Client: The target is the molecular chaperone GrpE from Crocosphaera watsonii: MRPIFELLKQWGLEMKGTVGEVIPYNPQFHQLLEGGGHAEVGEPVIIRYVGYDHDHKLLYRPKVSPVKKDEETTTTTN

The starting nanobody, numbered sequentially along its chain, is: QVQLQESGGGLVQAGGSLRLSCAAAGRTDSIDSMGWFRQAPGKEREFVGTMVLRKGRRYYADSVKGRFIISRDNAKNTVYLQMNSLKPEDTAVYYCAAWVPNSSIGNFDTYWGQGTQVTVSS

Backbone model:
Amino acid sequence: MRPIFELLKQWGLEMKGTVGEVIPYNPQFHQLLEGGGHAEVGEPVIIRYVGYDHDHKLLYRPKVSPVKKDEETTTTTN
Amino acid sequence: QVQLQESGGGLVQAGGSLRLSCAAAGRTDSIDSMGWFRQAPGKEREFVGTMVLRKGRRYYADSVKGRFIISRDNAKNTVYLQMNSLKPEDTAVYYCAAWVPNSSIGNFDTYWGQGTQVTVSS
Repeated sequence: MRPIFELLKQWGLEMKGTVGEVIPYNPQFHQLLEGGGHAEVGEPVIIRYVGYDHDHKLLYRPKVSPVKKDEETTTTTN
Repeated sequence: QVQLQESGGGLVQAGGSLRLSCAAAGRTDSIDSMGWFRQAPGKEREFVGTMVLRKGRRYYADSVKGRFIISRDNAKNTVYLQMNSLKPEDTAVYYCAAWVPNSSIGNFDTYWGQGTQVTVSS
């Protein structure tokens, strides 16, 4: 019934991060969502999509966006 | 290792003010940022605000902007949340968080306090 979950566990795949979690931005470990704006290192970002580890090595970075107010315009105005 | 203890919660009338404190102990010199979250009954935990300690930069959720102010004392061991113009929807358990860089992969370990109850009555 759920063989794919057993395969993923045996493969050593682990999800990284929790959707909605706020963390300080580190570009080595977080990927900014395209169109979500820019963040300085250390600036708080929100995890929007989990990342994945394989055998304790980061395979896909969590995707994040800045915490800043998102009122009416995009953050792409530079 | 970092330990966090919140205090200052309580019952307050709508429109009132309350100041929460979060005292950090242990390896406090390693903390990059501290912040506040809240969880109302039956809801998911919600980001309230954060402060990057080195630069004093503060960030807030839209629901609290202009009403809540994060500050810290000069000793760098305590962060405050000044809550003004409180509304019944601010009723929640408020949690303090601290982020410490994780040396193994350059990410962050998150430390949590036990929470303090804030109840805003109409």

Consultant: Every structure and outcome here is computed, with no laboratory measurement behind it.

Client: Does changing the binder's tryptophan 99 to isoleucine, in CDR3, compromise predicted binding relative to the start?

Consultant: Yes, it compromises it. Neither design has a reliable pose, so contacts cannot say why.

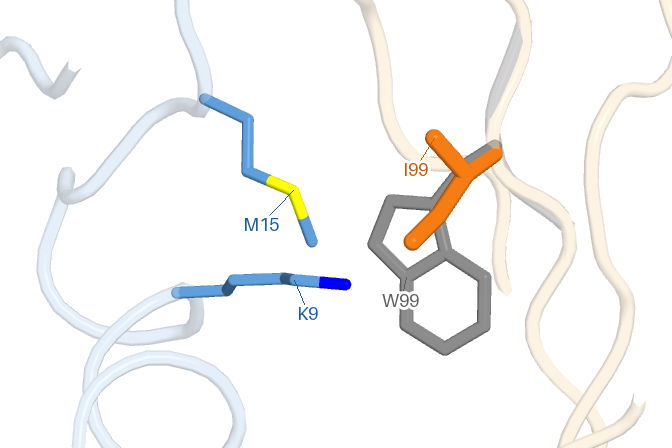
Tryptophan 99 to isoleucine near target Lys9 and Met15, with the old side chain gray, the new orange and target residues blue. These views use one predicted model apiece and draw its polar contacts as dashes; the text counts only contacts that most of the models share.

Client: Classify isoleucine 105 to phenylalanine, also in CDR3, as affinity-enhancing, affinity-reducing or neutral.

Consultant: Predicted neutral. The binder's placement stays uncertain with the aromatic ring, and the start remains the running best.

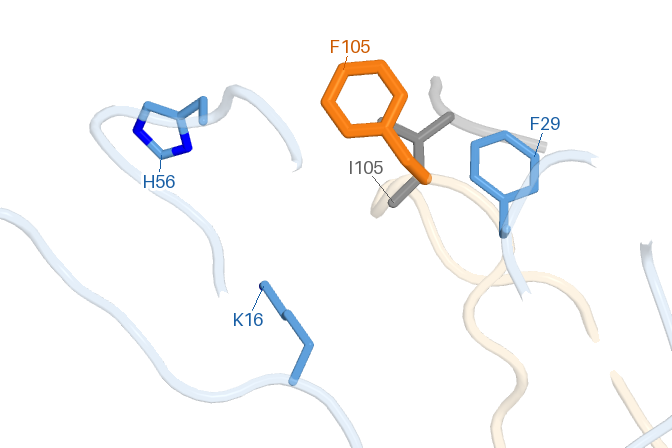
Isoleucine 105 to phenylalanine, with target Lys16, Phe29 and His56.

Client: Is binding gained or reduced with tryptophan 99 to phenylalanine?

Consultant: Reduced, in the prediction. Both smaller hydrophobic replacements fall short of tryptophan, though again there is no trustworthy pose to interpret.

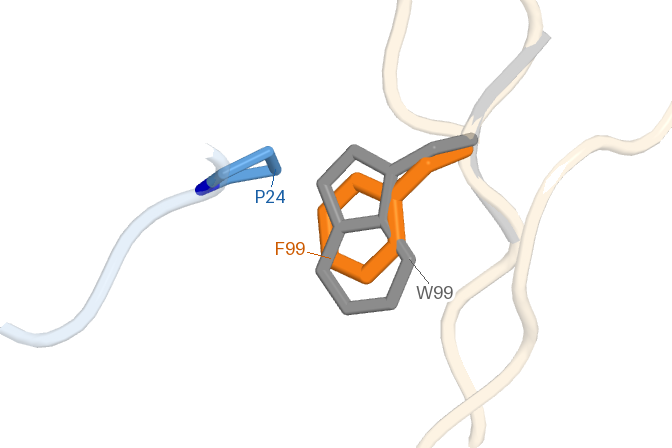
Tryptophan 99 to phenylalanine, with target Pro24.

Client: Is glycine 106 to glutamine, in CDR3, predicted to improve on the running best?

Consultant: No, it is a step backward. Adding a side chain may restrict the loop, but the docking is too uncertain to tell.

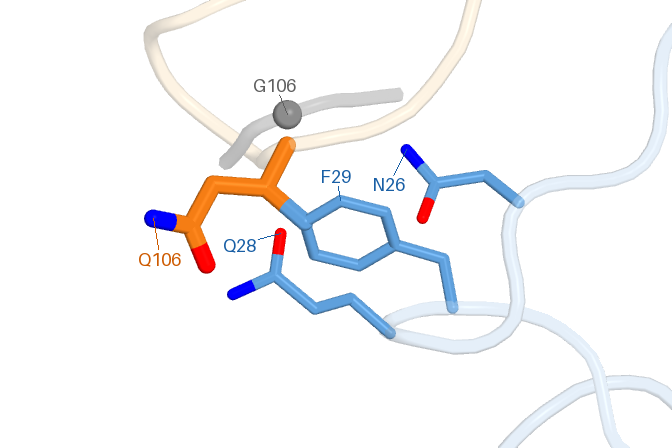
Glycine 106 to glutamine, with target Asn26, Gln28 and Phe29.

Client: Does threonine 50 to tryptophan, in CDR2, compromise binding?

Consultant: No, it is a large predicted improvement. A credible pose now appears, with Trp50 lying against the target's Val22, Ile23, Pro24 and Pro44. The broad indole ring probably covers a hydrophobic patch that threonine is too small and polar to fill. This mutant becomes the running best.

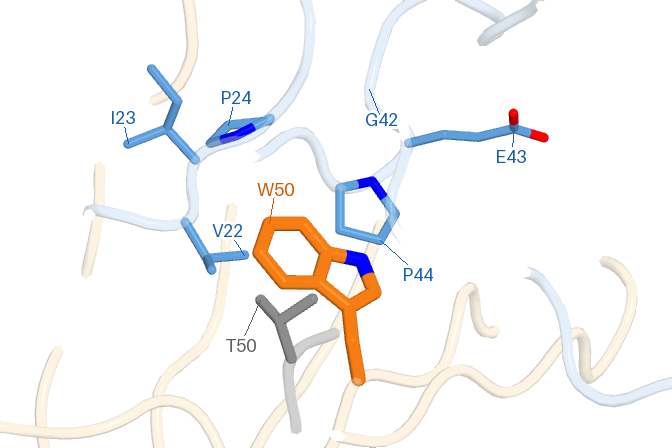
Threonine 50 to tryptophan, with target Val22, Ile23, Pro24 and Pro44.

Client: How would you classify tyrosine 59 to arginine, in CDR2?

Consultant: Strongly affinity-reducing, by prediction. Tyr59 hydrogen-bonds to the target's Glu43 and rests against Pro44, Val67, Lys68 and Lys69. With arginine, the pose becomes unreliable. The likely cost is losing a ring that combines packing with a well-placed hydroxyl.

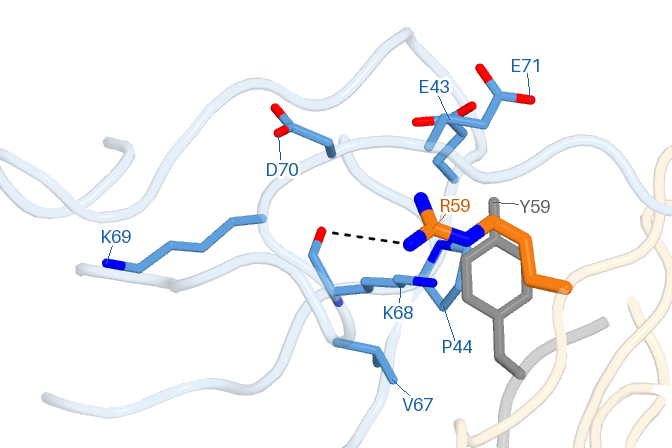
Tyrosine 59 to arginine, with target Glu43, Pro44, Val67, Lys68 and Lys69.

Client: Is binding gained or reduced with phenylalanine 108 to leucine, in CDR3?

Consultant: Predicted binding is reduced. Phe108 sits against the target's Pro24, Val41 and Gly42, whereas leucine keeps no consistent contact. The binder shifts, and its Trp50 leaves target Val22 and Ile23. Hydrophobicity alone seems insufficient here.

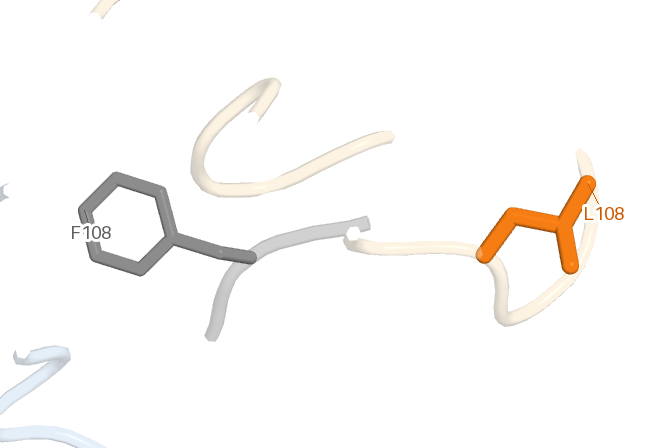
Phenylalanine 108 to leucine, with no target residue near enough to draw.

Client: Is arginine 58 to glutamate, in CDR2, expected to improve on the running best?

Consultant: No, it is a large step backward. Arg58 holds the target's Asp70 through a salt bridge and a hydrogen bond between their backbones. Glutamate loses both, plausibly through charge repulsion. The pose moves, also breaking the bond from binder Tyr59 to target Glu43.

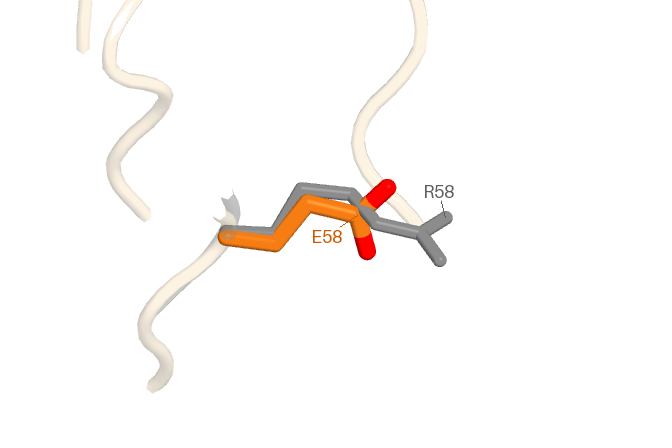
Arginine 58 to glutamate, with no target residue within drawing range.

Client: Does tryptophan 50 to phenylalanine compromise binding?

Consultant: Yes, the prediction is weaker. Phenylalanine keeps the target's Pro24 and Pro44 but no longer reaches Val22 or Ile23, and binder Phe108 loses target Val41. The patch appears to need tryptophan's full width.

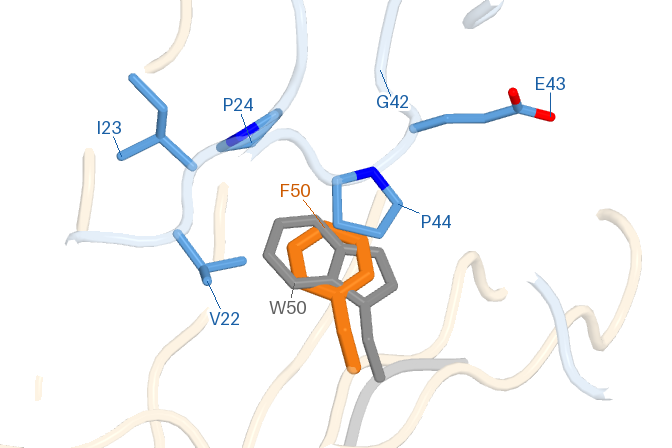
Tryptophan 50 to phenylalanine, with target Val22, Ile23, Pro24 and Pro44.

Client: Which class does phenylalanine 108 to asparagine fall into?

Consultant: Affinity-reducing, as modelled. The small polar amide gives up the ring's packing on target Pro24, Val41 and Gly42. As with leucine, the binder moves and its Trp50 slips off target Val22 and Ile23, suggesting that the ring helps hold Trp50 in place.

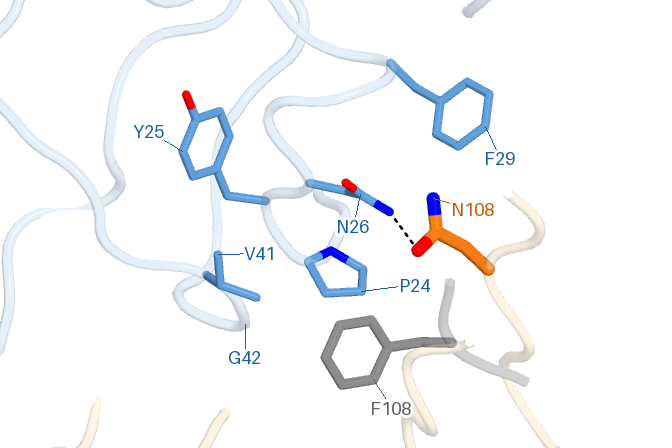
Phenylalanine 108 to asparagine, with target Pro24, Val41 and Gly42.

Client: Is binding gained or reduced with tyrosine 59 to methionine?

Consultant: Sharply reduced, the prediction says, and no dependable pose remains. Methionine is hydrophobic but flexible, and presumably replaces neither tyrosine's flat packing surface nor its hydrogen bond to target Glu43.

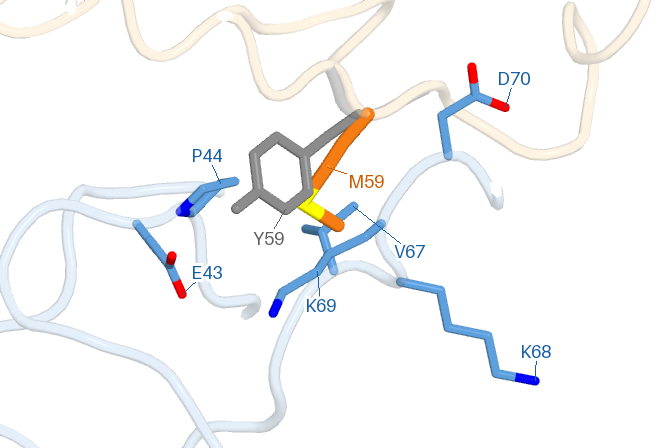
Tyrosine 59 to methionine, with target Glu43, Pro44, Val67 and Lys69.

Client: Is serine 33 to aspartate, in CDR1, a predicted improvement?

Consultant: No, it is a step backward. Serine only grazes the target's Gly42. Aspartate meets Pro24 in a shifted pose, where binder Phe47 loses target Val22 and binder Arg57 loses target Lys69. A charge may be poorly suited beside this nonpolar patch.

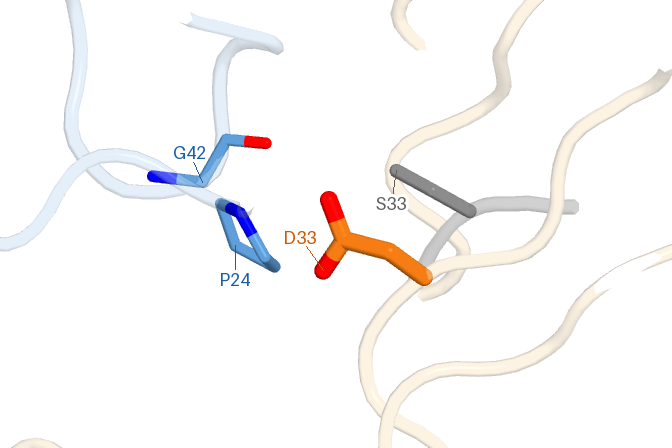
Serine 33 to aspartate, with target Pro24 and Gly42.

Client: With Trp50 in place, does glycine 106 to glutamine compromise binding?

Consultant: Yes, predicted binding falls again. The backbone of Gly106 hydrogen-bonds to the target's Asn26. Glutamine loses that bond, and the binder shifts, pulling its Trp50 off target Val22 and Ile23. Glycine's small size or flexibility probably lets the loop approach closely.

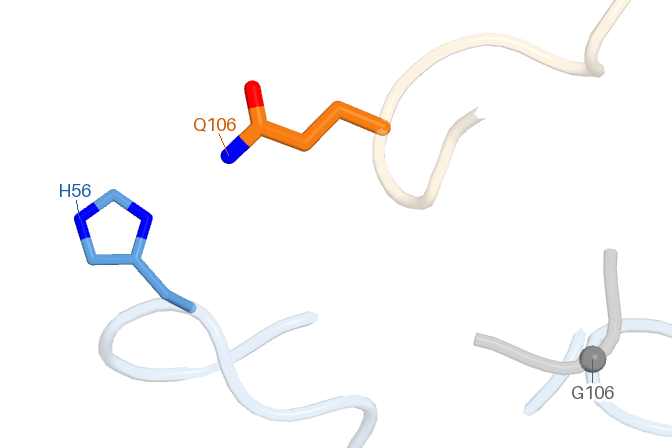
Glycine 106 to glutamine, with target His56.

Client: How do you classify arginine 57 to tryptophan, in CDR2?

Consultant: Predicted affinity-enhancing. Arginine forms a salt bridge with the target's Glu43, but also lies against the positively charged Lys69. Tryptophan packs along Glu40, Glu43, Lys69 and Thr73. Wider packing and relief from repulsion apparently outweigh the lost salt bridge. This mutant is the new running best.

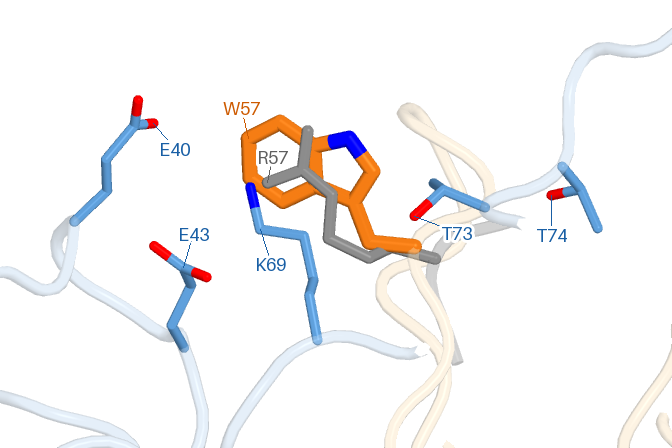
Arginine 57 to tryptophan, with target Glu40, Glu43, Lys69 and Thr73.

Client: Is binding gained or reduced with valine 52 to isoleucine, in CDR2?

Consultant: Neither; it is predicted to be about the same. Valine has no lasting target contact, and isoleucine just brushes Gly42 and Glu43, probably too lightly to matter. Valine stays.

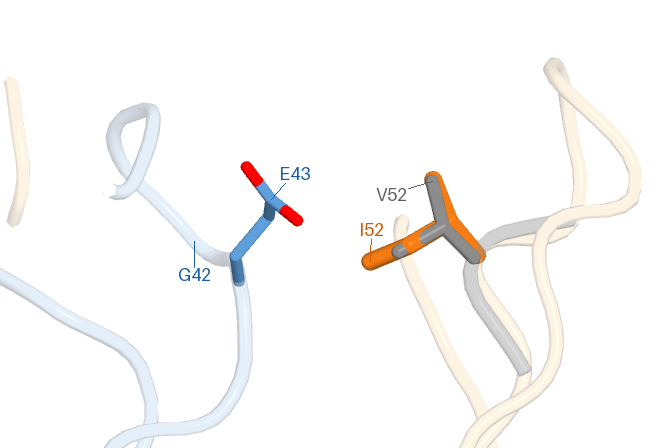
Valine 52 to isoleucine, with target Gly42 and Glu43.

Client: Is tyrosine 59 to histidine predicted to improve on the running best?

Consultant: No, it is a large step backward. Histidine keeps the hydrogen bond to target Glu43 and most of the packing, losing Lys68 but adding a bond to Val67's backbone. These contacts do not explain so large a drop, though tyrosine's larger ring may fit better.

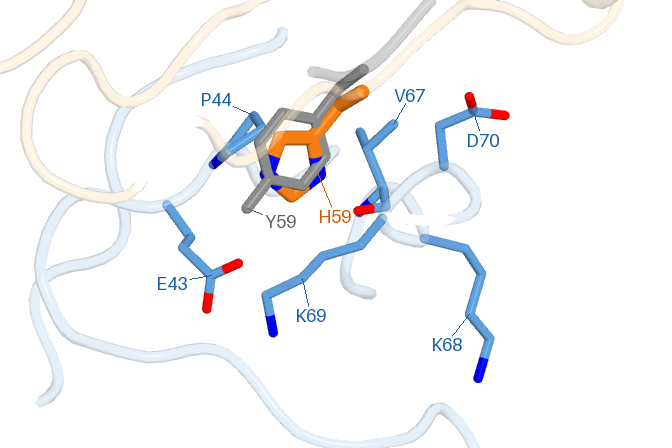
Tyrosine 59 to histidine, with target Glu43, Pro44, Val67, Lys68 and Lys69.

Client: Does arginine 58 to leucine compromise binding?

Consultant: No, it roughly matches the running best in the prediction. In this background, Arg58 bonds to the backbones of target Asp70 and Glu72, without the earlier salt bridge. Leucine keeps the Asp70 bond and trades Glu72 for packing on Thr73. Taken with glutamate, this suggests that preserving the backbone bond matters more than positive charge. Arginine stays.

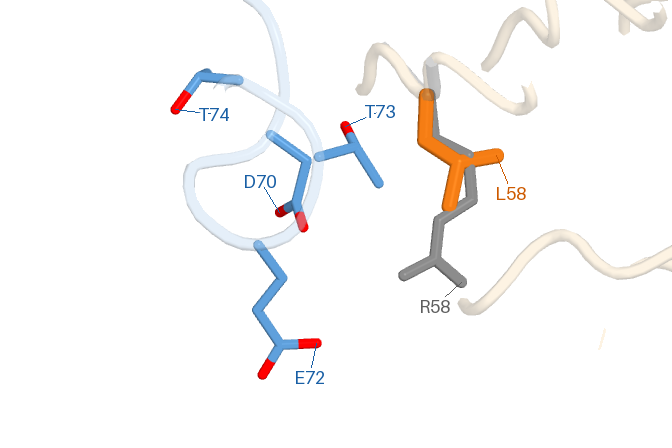
Arginine 58 to leucine, with target Asp70, Glu72 and Thr73.

Client: Which class fits phenylalanine 108 to tyrosine?

Consultant: Neutral, as computed. Tyrosine keeps target Pro24 and Gly42 but loses Val41, while the backbone of binder Arg58 gains a hydrogen bond to target Thr73. Compared with leucine and asparagine, this points to the aromatic ring as the important feature. Phenylalanine stays.

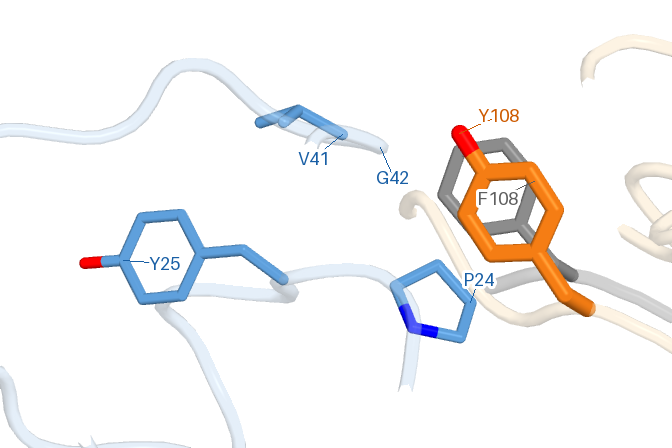
Phenylalanine 108 to tyrosine, with target Pro24, Val41 and Gly42.

Client: Which design is best overall?

Consultant: The one carrying threonine 50 to tryptophan and arginine 57 to tryptophan. It is predicted to bind far better than the start, with moderate confidence in its interface: QVQLQESGGGLVQAGGSLRLSCAAAGRTDSIDSMGWFRQAPGKEREFVGWMVLRKGWRYYADSVKGRFIISRDNAKNTVYLQMNSLKPEDTAVYYCAAWVPNSSIGNFDTYWGQGTQVTVSS

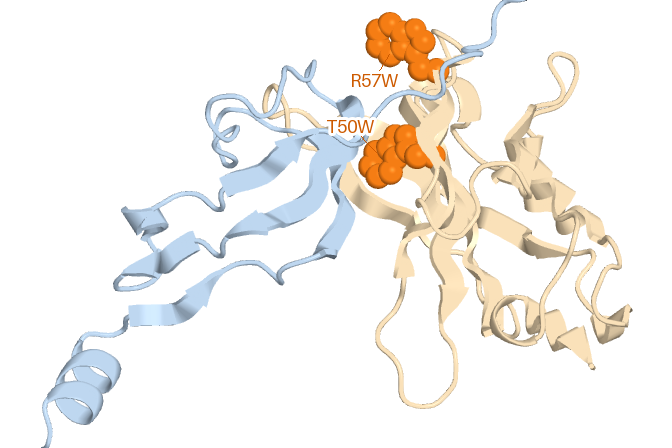
The final complex, with the target pale blue, the binder pale orange and side chains differing from the start as orange spheres.

Client: What does this target want from a binder?

Consultant: The predictions favor aromatic side chains spread across its exposed strands and neighboring loops. Binder Trp50 covers target Val22, Ile23, Pro24 and Pro44, flanked by Phe47 and Trp99 and supported by phenylalanine or tyrosine at 108. Binder Tyr59 bonds to target Glu43 while packing from Pro44 across to Lys69, and none of its tested replacements comes close. Between target Glu43 and Lys69, tryptophan at 57 is preferred to arginine.

The predictions also favor keeping the backbone bonds from binder position 58 to target Asp70 and from binder Gly106 to target Asn26. Arginine or leucine serves at 58, and valine or isoleucine at 52. They disfavor acidic residues at 33 and 58, glutamine at 106, and smaller side chains at 50, 59, 99 and 108.